A minibinder against a DUF4908 domain-containing protein from Brevundimonas

The starting design was a 73-residue minibinder that laid two helices against this target. Every structure and binding outcome here was computed, and none was measured.

Target: MLAPTPSLAQRGANAQAEDSRSLRERFASQSLPQTARYQASNGTSFVLDRSGSRPLMRFDNSSEVWSLRPVPAPAGDVLYRNDAGDLVLRVTRNGGLTLFTPQSPGGIPVSVAGSADRLSPPPMSVMQLTSFLMAQSHALLRALGRPVLIDAPEITPGNEAVYADAAATAVEAVQRMTRSRNLRPEAMRLRQIIIREGSRPDVSFNGAVLLITVVPSRGVEGRPSSARIVRAFSMRP

Starting design: MEDPSDEEIIEIAAKILRRMLKLVKRLSKQNGNEKNFKTQIEEIKPQFLAFLKLAGLDDDDAEEIFDLILAEV

Structure prediction before any mutation:
Amino acid sequence: MLAPTPSLAQRGANAQAEDSRSLRERFASQSLPQTARYQASNGTSFVLDRSGSRPLMRFDNSSEVWSLRPVPAPAGDVLYRNDAGDLVLRVTRNGGLTLFTPQSPGGIPVSVAGSADRLSPPPMSVMQLTSFLMAQSHALLRALGRPVLIDAPEITPGNEAVYADAAATAVEAVQRMTRSRNLRPEAMRLRQIIIREGSRPDVSFNGAVLLITVVPSRGVEGRPSSARIVRAFSMRP
Amino acid sequence: MEDPSDEEIIEIAAKILRRMLKLVKRLSKQNGNEKNFKTQIEEIKPQFLAFLKLAGLDDDDAEEIFDLILAEV
């Protein structure tokens, strides 16, 4: 099935902008759908959701949602970078989309492969969060040989889904590190994860405790990505 | 470097349970009264017991550890 033609609701080329609004409208003028599934020839697939204030992206083989920052580039291109500064996508003026991964650092073209729902976290109760954190701690027992406390000592009611997302992102990062010969020794040092709220997203590792600061009002943008989490394990205290 | 002992794993699991019960208690007070905490604990107790069993406790020990920690909270 071919991707649908952008509808009148996509509003791109008809609106002209100057500032940050101009950048958003350039995305729409490139006739990209607001939300769609994309696929590369190597089988990699992902959802790109441009319906909110920041582009969000999720690979089909991962639960992690990435917040991307648009950066203008020559010739009317726009780069999408993650919160670690990595180039993830390039959008050309003509609407072409190129994916960058460690496996394809020079980029690989992608095309629309279908429709997709918006990337928004479902609401979560304290009971669901508690069960989820215990399950995540057990997943770390399997990956590290010991359970790891994932604690949220200062959680504000209503932010349960944000904390679950941060926990899942951290656990997925650690699991990935354990499968890497170079990163496994750092992952094996982990003893505790603490998630807290603050004014800016942050992550640090002191050799035993991974401390994650989230900004719940900013959604995915307020939660450090797995790329930043992995980097924190390599930064010496 | 060295794998933790069975006793160390159980101690970590008990710490995790204690922190999770405190989380439920704190957020239950903010969403309602103390009655909500006890009701919520009864609803989630099987999941807590399952967690303790995955850490290596049998049924009887899991029940005993759960009750001891709940009494602290």
């Amino acid at each position: 099935m071919l991707a649908p033609t952008p509808s009148l609701a996509q509003r791109g080329a008809n609106a002209q902008a100057e500032d940050s609004r101009s950048l958003r409208e350039r995305f729409a003028s490139q006739s990209l759908p607001q939300t769609a599934r994309y696929q590369a020839s190597n089988g990699t697939s992902f959802v790109l959701d441009r319906s909110g204030s920041r582009p969000l992206m999720r690979f089909d083989n991962s639960s992690e949602v990435w917040s991307l920052r648009p950066v203008p580039a020559p010739a009317g291109d726009v780069l999408y970078r993650n919160d670690a500064g990595d180039l993830v996508l390039r959008v050309t003026r003509n609407g072409g989309l190129t994916l960058f991964t460690p496996q394809s650092p020079g980029g690989i073209p992608v095309s629309v492969a279908g429709s997709a729902d918006r990337l928004s976290p479902p609401p979560m109760s304290v009971m669901q969060l508690t069960s989820f954190l215990m399950a995540q701690s057990h997943a770390l027992l399997r990956a590290l040989g010991r359970p790891v406390l994932i604690d949220a000592p200062e959680i504000t009611p209503g932010n349960e889904a944000v904390y679950a997302d941060a926990a899942a992102t951290a656990v997925e990062a650690v699991q990935r590190m354990t499968r890497s010969r170079n990163l496994r020794p750092e992952a094996m040092r982990l003893r505790q994860i603490i998630i807290r709220e603050g004014s800016r997203p942050d992550v640090s590792f002191n050799g035993a405790v991974l401390l994650i600061t989230v900004v719940p009002s900013r959604g995915v943008e307020g939660r450090p990505s797995s790329a930043r989490i992995v980097r924190a394990f390599s930064m010496r205290p | 470097m060295e794998d933790p002992s069975d006793e160390e794993i159980i101690e970590i699991a008990a710490k995790i349970l204690r922190r999770m019960l405190k989380l439920v208690k704190r957020l239950s007070k903010q969403n309602g009264n103390e009655k909500n905490f006890k009701t919520q604990i009864e609803e989630i107790k099987p999941q807590f017991l399952a967690f303790l069993k995955l850490a290596g406790l049998d049924d009887d020990d899991a029940e005993e550890i759960f009750d001891l920690i709940l009494a602290e909270v």

The binder's first helix ran along the target from Pro147 to Pro157, with Ile16 on Pro147, Val148 and Leu149, and Arg19 in a salt bridge to Asp151. Its second helix followed the target helix from Met127 to His138, which Met20 also reached from the first. Each step altered the template, meaning the best design so far.

Step 1. As a result of E8Y and I16A, predicted affinity fell sharply. No reliable pose emerged, and the starting design remained the template. Binder Glu8 had made no lasting contact, whereas Ile16 had covered target Pro147, Val148 and Leu149. Losing that branched hydrocarbon is the likelier cause, though the changes were not separated.

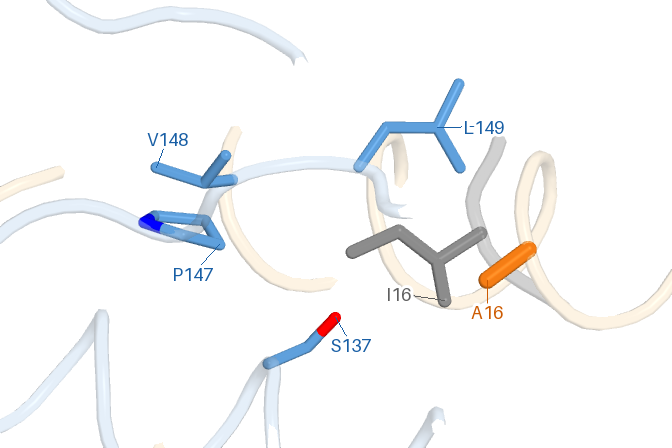
I16A is shown with the old side chain in gray, the new in orange, and target Ser137, Pro147, Val148 and Leu149 in blue. The close-ups each come from a single predicted structure, whose polar contacts are dashed; the description keeps to bonds found in a majority of the models.

Step 2. With L23M and Q30W, the binder was predicted to bind about as before. In the first helix, Leu23 had only grazed the target, while Met23 settled against its Leu129, Leu133 and Ile155. Trp30 rested on target Pro157, as glutamine had. The closer fit brought no net advantage, and neither change was kept.

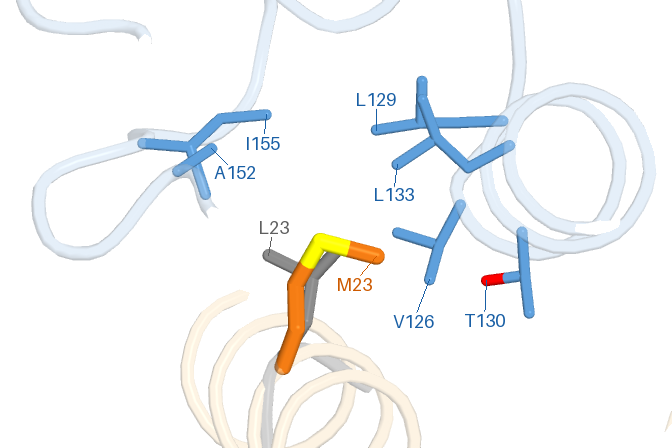
L23M is shown near target Leu129, Leu133, Ala152 and Ile155.

Step 3. With E43P introduced, predicted affinity rose, and this design became the template. Neither residue at this second-helix position made steady contact with the target. Nearby, binder Gln47 added packing and a backbone hydrogen bond to target Ser131, while a few first-helix contacts came and went. Proline restricts the backbone and may have adjusted how the helix sat.

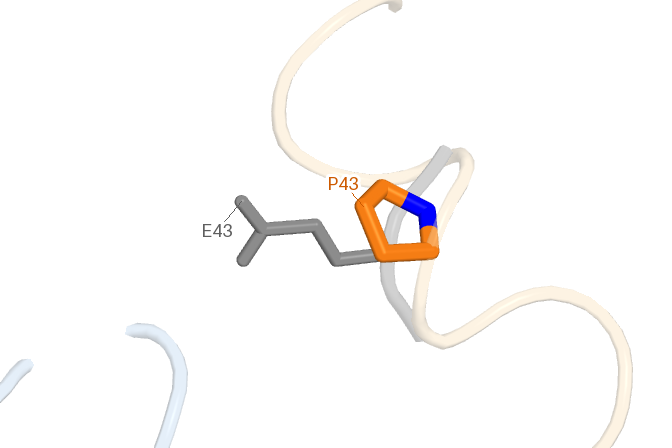
E43P is shown with the old binder laid onto the new pose and no target residue close enough to draw.

Step 4. As a result of Q40H and Q47A, computed affinity dropped steeply, and both were discarded. In the second helix, His40 kept glutamine's contact with target Met127. Ala47, however, could not form Gln47's hydrogen bonds to target Ser131 and only brushed it. That loss plausibly mattered most, although the histidine may have contributed.

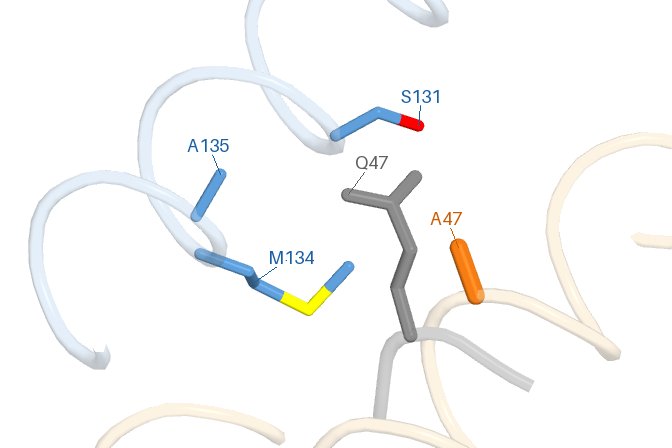
Q47A is shown beside target Ser131, Met134 and Ala135.

Step 5. With I9V and I44A, the model suggested the binder may well hold the target less avidly, so the template stayed. Val9, early in the first helix, still met target Pro147. In the second, Ile44 had rested on target Thr130, whereas Ala44 hardly reached the surface. One or both of the shorter side chains probably left space unfilled.

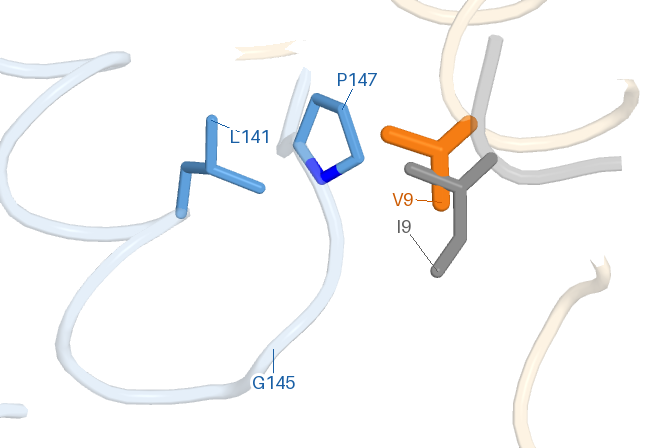
I9V is shown with target Leu141, Gly145 and Pro147.

Step 6. With M20F introduced, predicted affinity fell a long way, and the change was dropped. Phe20 touched target Leu133 and Met134, as methionine had, but binder Arg19, Leu23 and Gln40 lost packing against target Asp151, Ala152 and Met127, respectively. A rigid ring may have fitted this central site less well than a flexible chain.

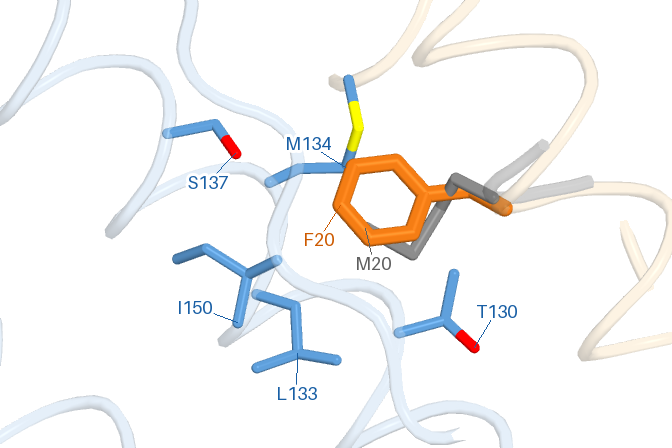
M20F is shown among target Thr130, Leu133, Met134 and Ser137.

Step 7. As a result of R26V, modelled affinity decreased, and arginine was retained. From late in the first helix, Arg26 had hydrogen-bonded to the backbone of target Pro153, while Val26 made no persistent contact. An exposed loop backbone seems to suit a long hydrogen-bond donor better than a short hydrocarbon.

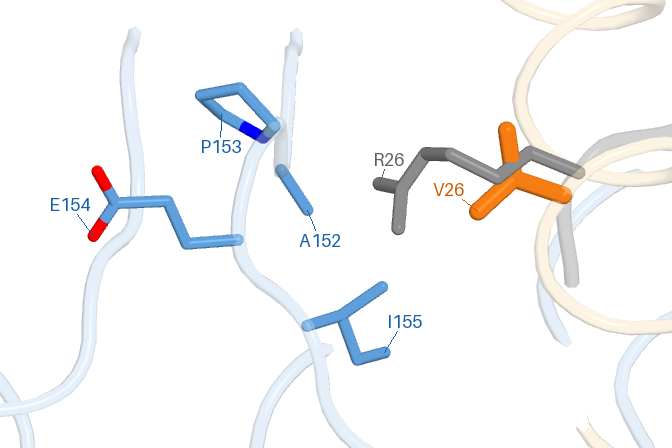
R26V is shown beside the target loop from Ala152 to Ile155.

Step 8. With N31W, the binder was expected to bind less avidly, leaving the template unchanged. Asn31, at the end of the first helix, had skimmed target Val126, Pro157 and Glu160. Tryptophan lay against the first two, but packing on target Asp151, Ala152 and Arg142 disappeared elsewhere. Its bulk may have unsettled the rest of the interface.

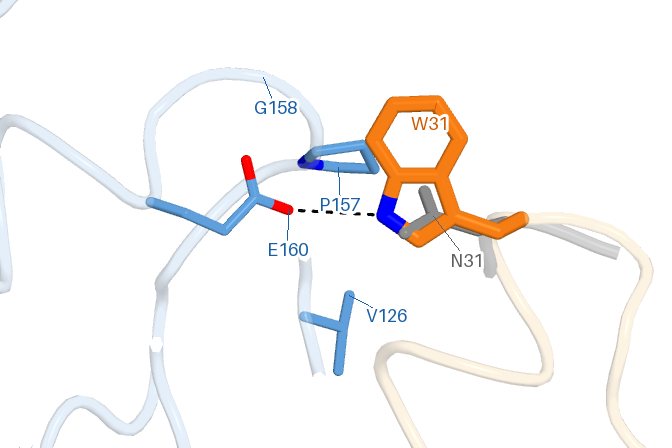
N31W is shown near target Val126, Pro157 and Glu160.

Step 9. With I12F and I16T introduced, predicted affinity fell, and neither was adopted. Binder Ile12 had touched only target Pro147, and Phe12 spread to Ser137, Val148 and Leu149 as well. The smaller, polar Thr16 largely gave up isoleucine's packing, and the pose shifted. Together with step 1, this suggested that position 16 needs a substantial nonpolar side chain, though it was never changed alone.

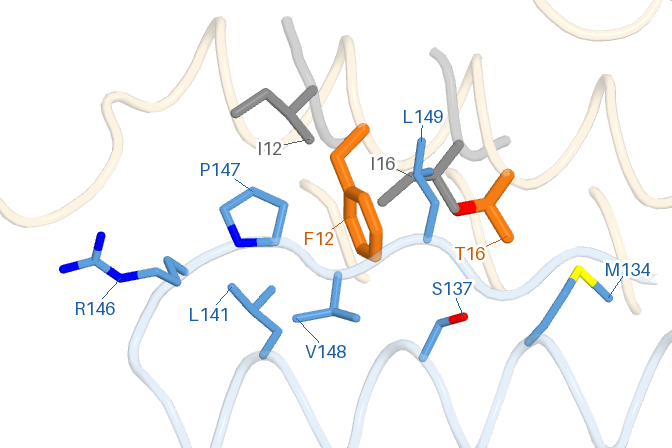
I12F and I16T are shown with target Met134, Ser137, Pro147, Val148 and Leu149.

Step 10. As a result of S28E, computed affinity declined, and serine stayed. Ser28 in the first helix had been at the fringe of target Val126 and Met127. Glu28 leaned on Val126, while packing on target Asp151 and Ala152 was lost. A carboxylate may have been a poor match for this nonpolar edge.

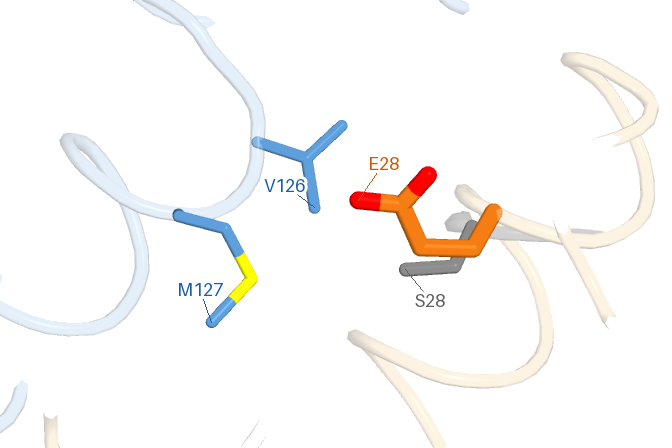
S28E is shown beside target Val126 and Met127.

Step 11. With L23M and F51Y, the binder was predicted to bind more avidly, and both entered the template. Met23 kept leucine's contact with target Ala152 and added Ile155. In the second helix, Tyr51 covered target Met134, Ser137, His138 and Leu141, just as phenylalanine had. Its hydroxyl might suit that partly polar patch, but no new hydrogen bond appeared. Since L23M had been part of a neutral pair on an earlier template, neither change could be credited alone.

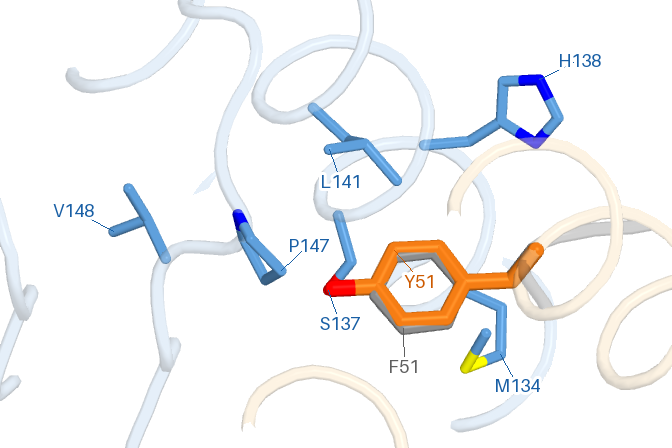
F51Y is shown against target Met134, Ser137, His138 and Leu141.

Step 12. With V24A introduced, predicted affinity held steady, and the template kept its valine. Ala24 in the first helix still touched target Thr130 but no longer Met127, which binder Phe37 now reached. Neighboring side chains apparently made up for the smaller residue.

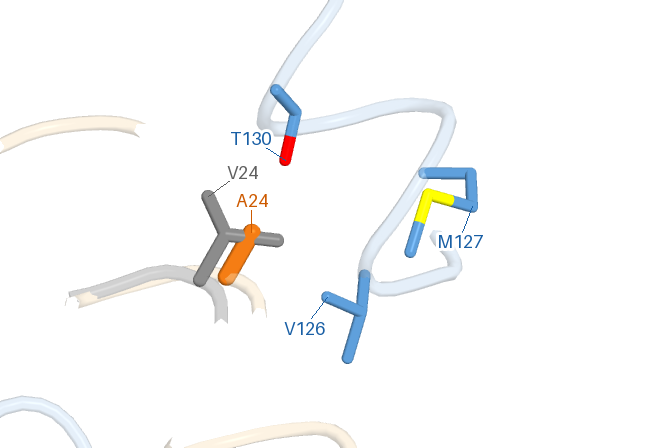
V24A is shown with target Val126, Met127 and Thr130.

Step 13. As a result of A13G and M20E, modelled affinity decreased greatly, and both were set aside. Gly13 lost alanine's contact with target Pro147, and binder Ile16 slipped off Pro147 and Val148. Glu20 stayed on target Met134 but exchanged Leu133 for Thr130. Glycine may have loosened the first helix, while glutamate brought charge into a largely nonpolar site.

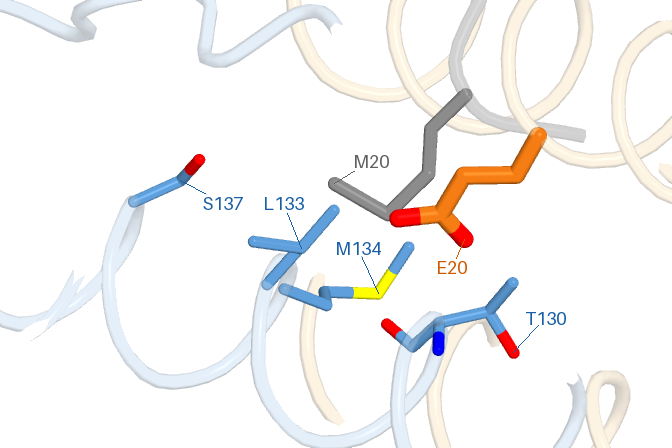
M20E is shown among target Thr130, Leu133, Met134 and Ser137.

Step 14. With M20E alone, the binder was predicted to bind far less avidly, so Met20 remained. Glu20 touched target Leu133 and hydrogen-bonded to Ser137, but both it and binder Leu17 lost contact with target Met134. The new bond probably could not repay the cost of burying a charge. The glutamate was thus enough for a large loss without the glycine.

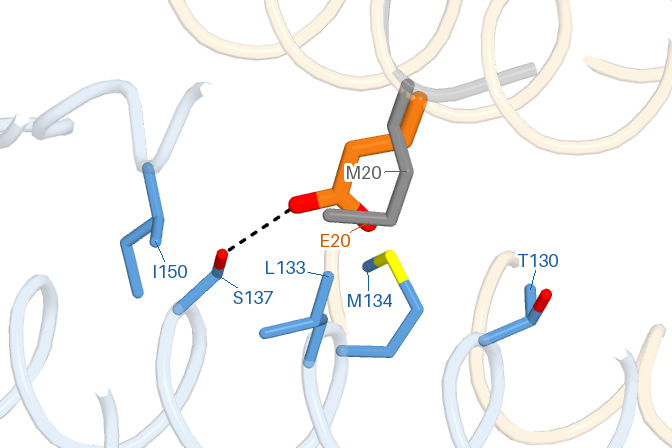
M20E is shown with target Thr130, Leu133, Met134, Ser137 and Ile150.

Step 15. With I41L and I44L introduced, computed affinity was essentially unchanged, and the template stood. The second-helix leucines reproduced the isoleucines' contacts, Leu41 with target Met127 and Leu44 with target Thr130 and Ser131. Nonpolar volume appeared to matter more here than branching.

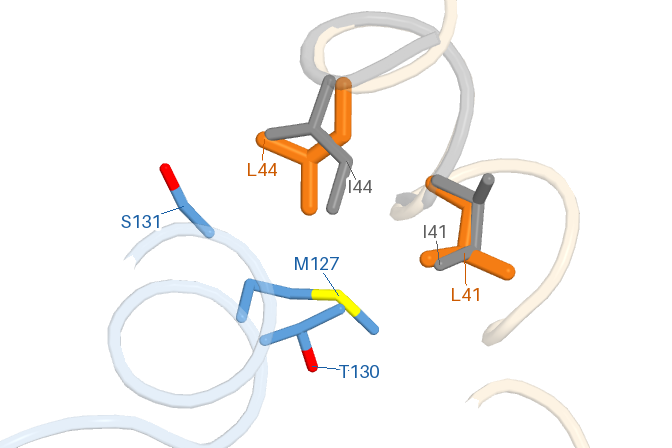
I44L and I41L are shown against target Met127, Thr130 and Ser131.

The best design overall came from step 11 and carried L23M, E43P and F51Y. It was predicted to bind better than the start, with a confidently modelled interface.

Final design: MEDPSDEEIIEIAAKILRRMLKMVKRLSKQNGNEKNFKTQIEPIKPQFLAYLKLAGLDDDDAEEIFDLILAEV

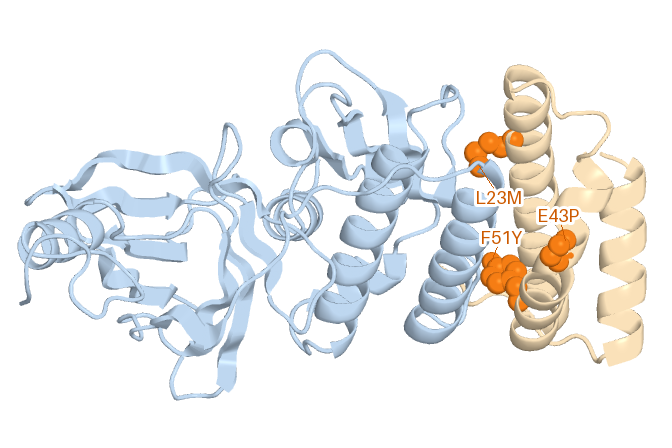
The final complex is shown with the target in pale blue, the binder in pale orange, and side chains that differ from the start as orange spheres.

For this target, the predictions favored a nonpolar center with polar contacts around it. The clearest preference was for flexible, uncharged Met20 on target Leu133 and Met134. Paired changes also pointed to a large aliphatic residue at binder position 16 for target Pro147 to Leu149, isoleucine or leucine at 44 for target Thr130, and Gln47 for hydrogen bonds to target Ser131. Arg26 was favored against the target's loop backbone, as were Pro43 and the combination of Met23 with Tyr51. Binder Arg19 kept its salt bridge to target Asp151 in the final design, but was never varied.

The predictions argued against phenylalanine or glutamate at binder position 20, valine at 26, tryptophan at 31 and glutamate at 28, and less directly against shrinking 16, 44 or 47. Added contact at the rim did not by itself improve predicted binding.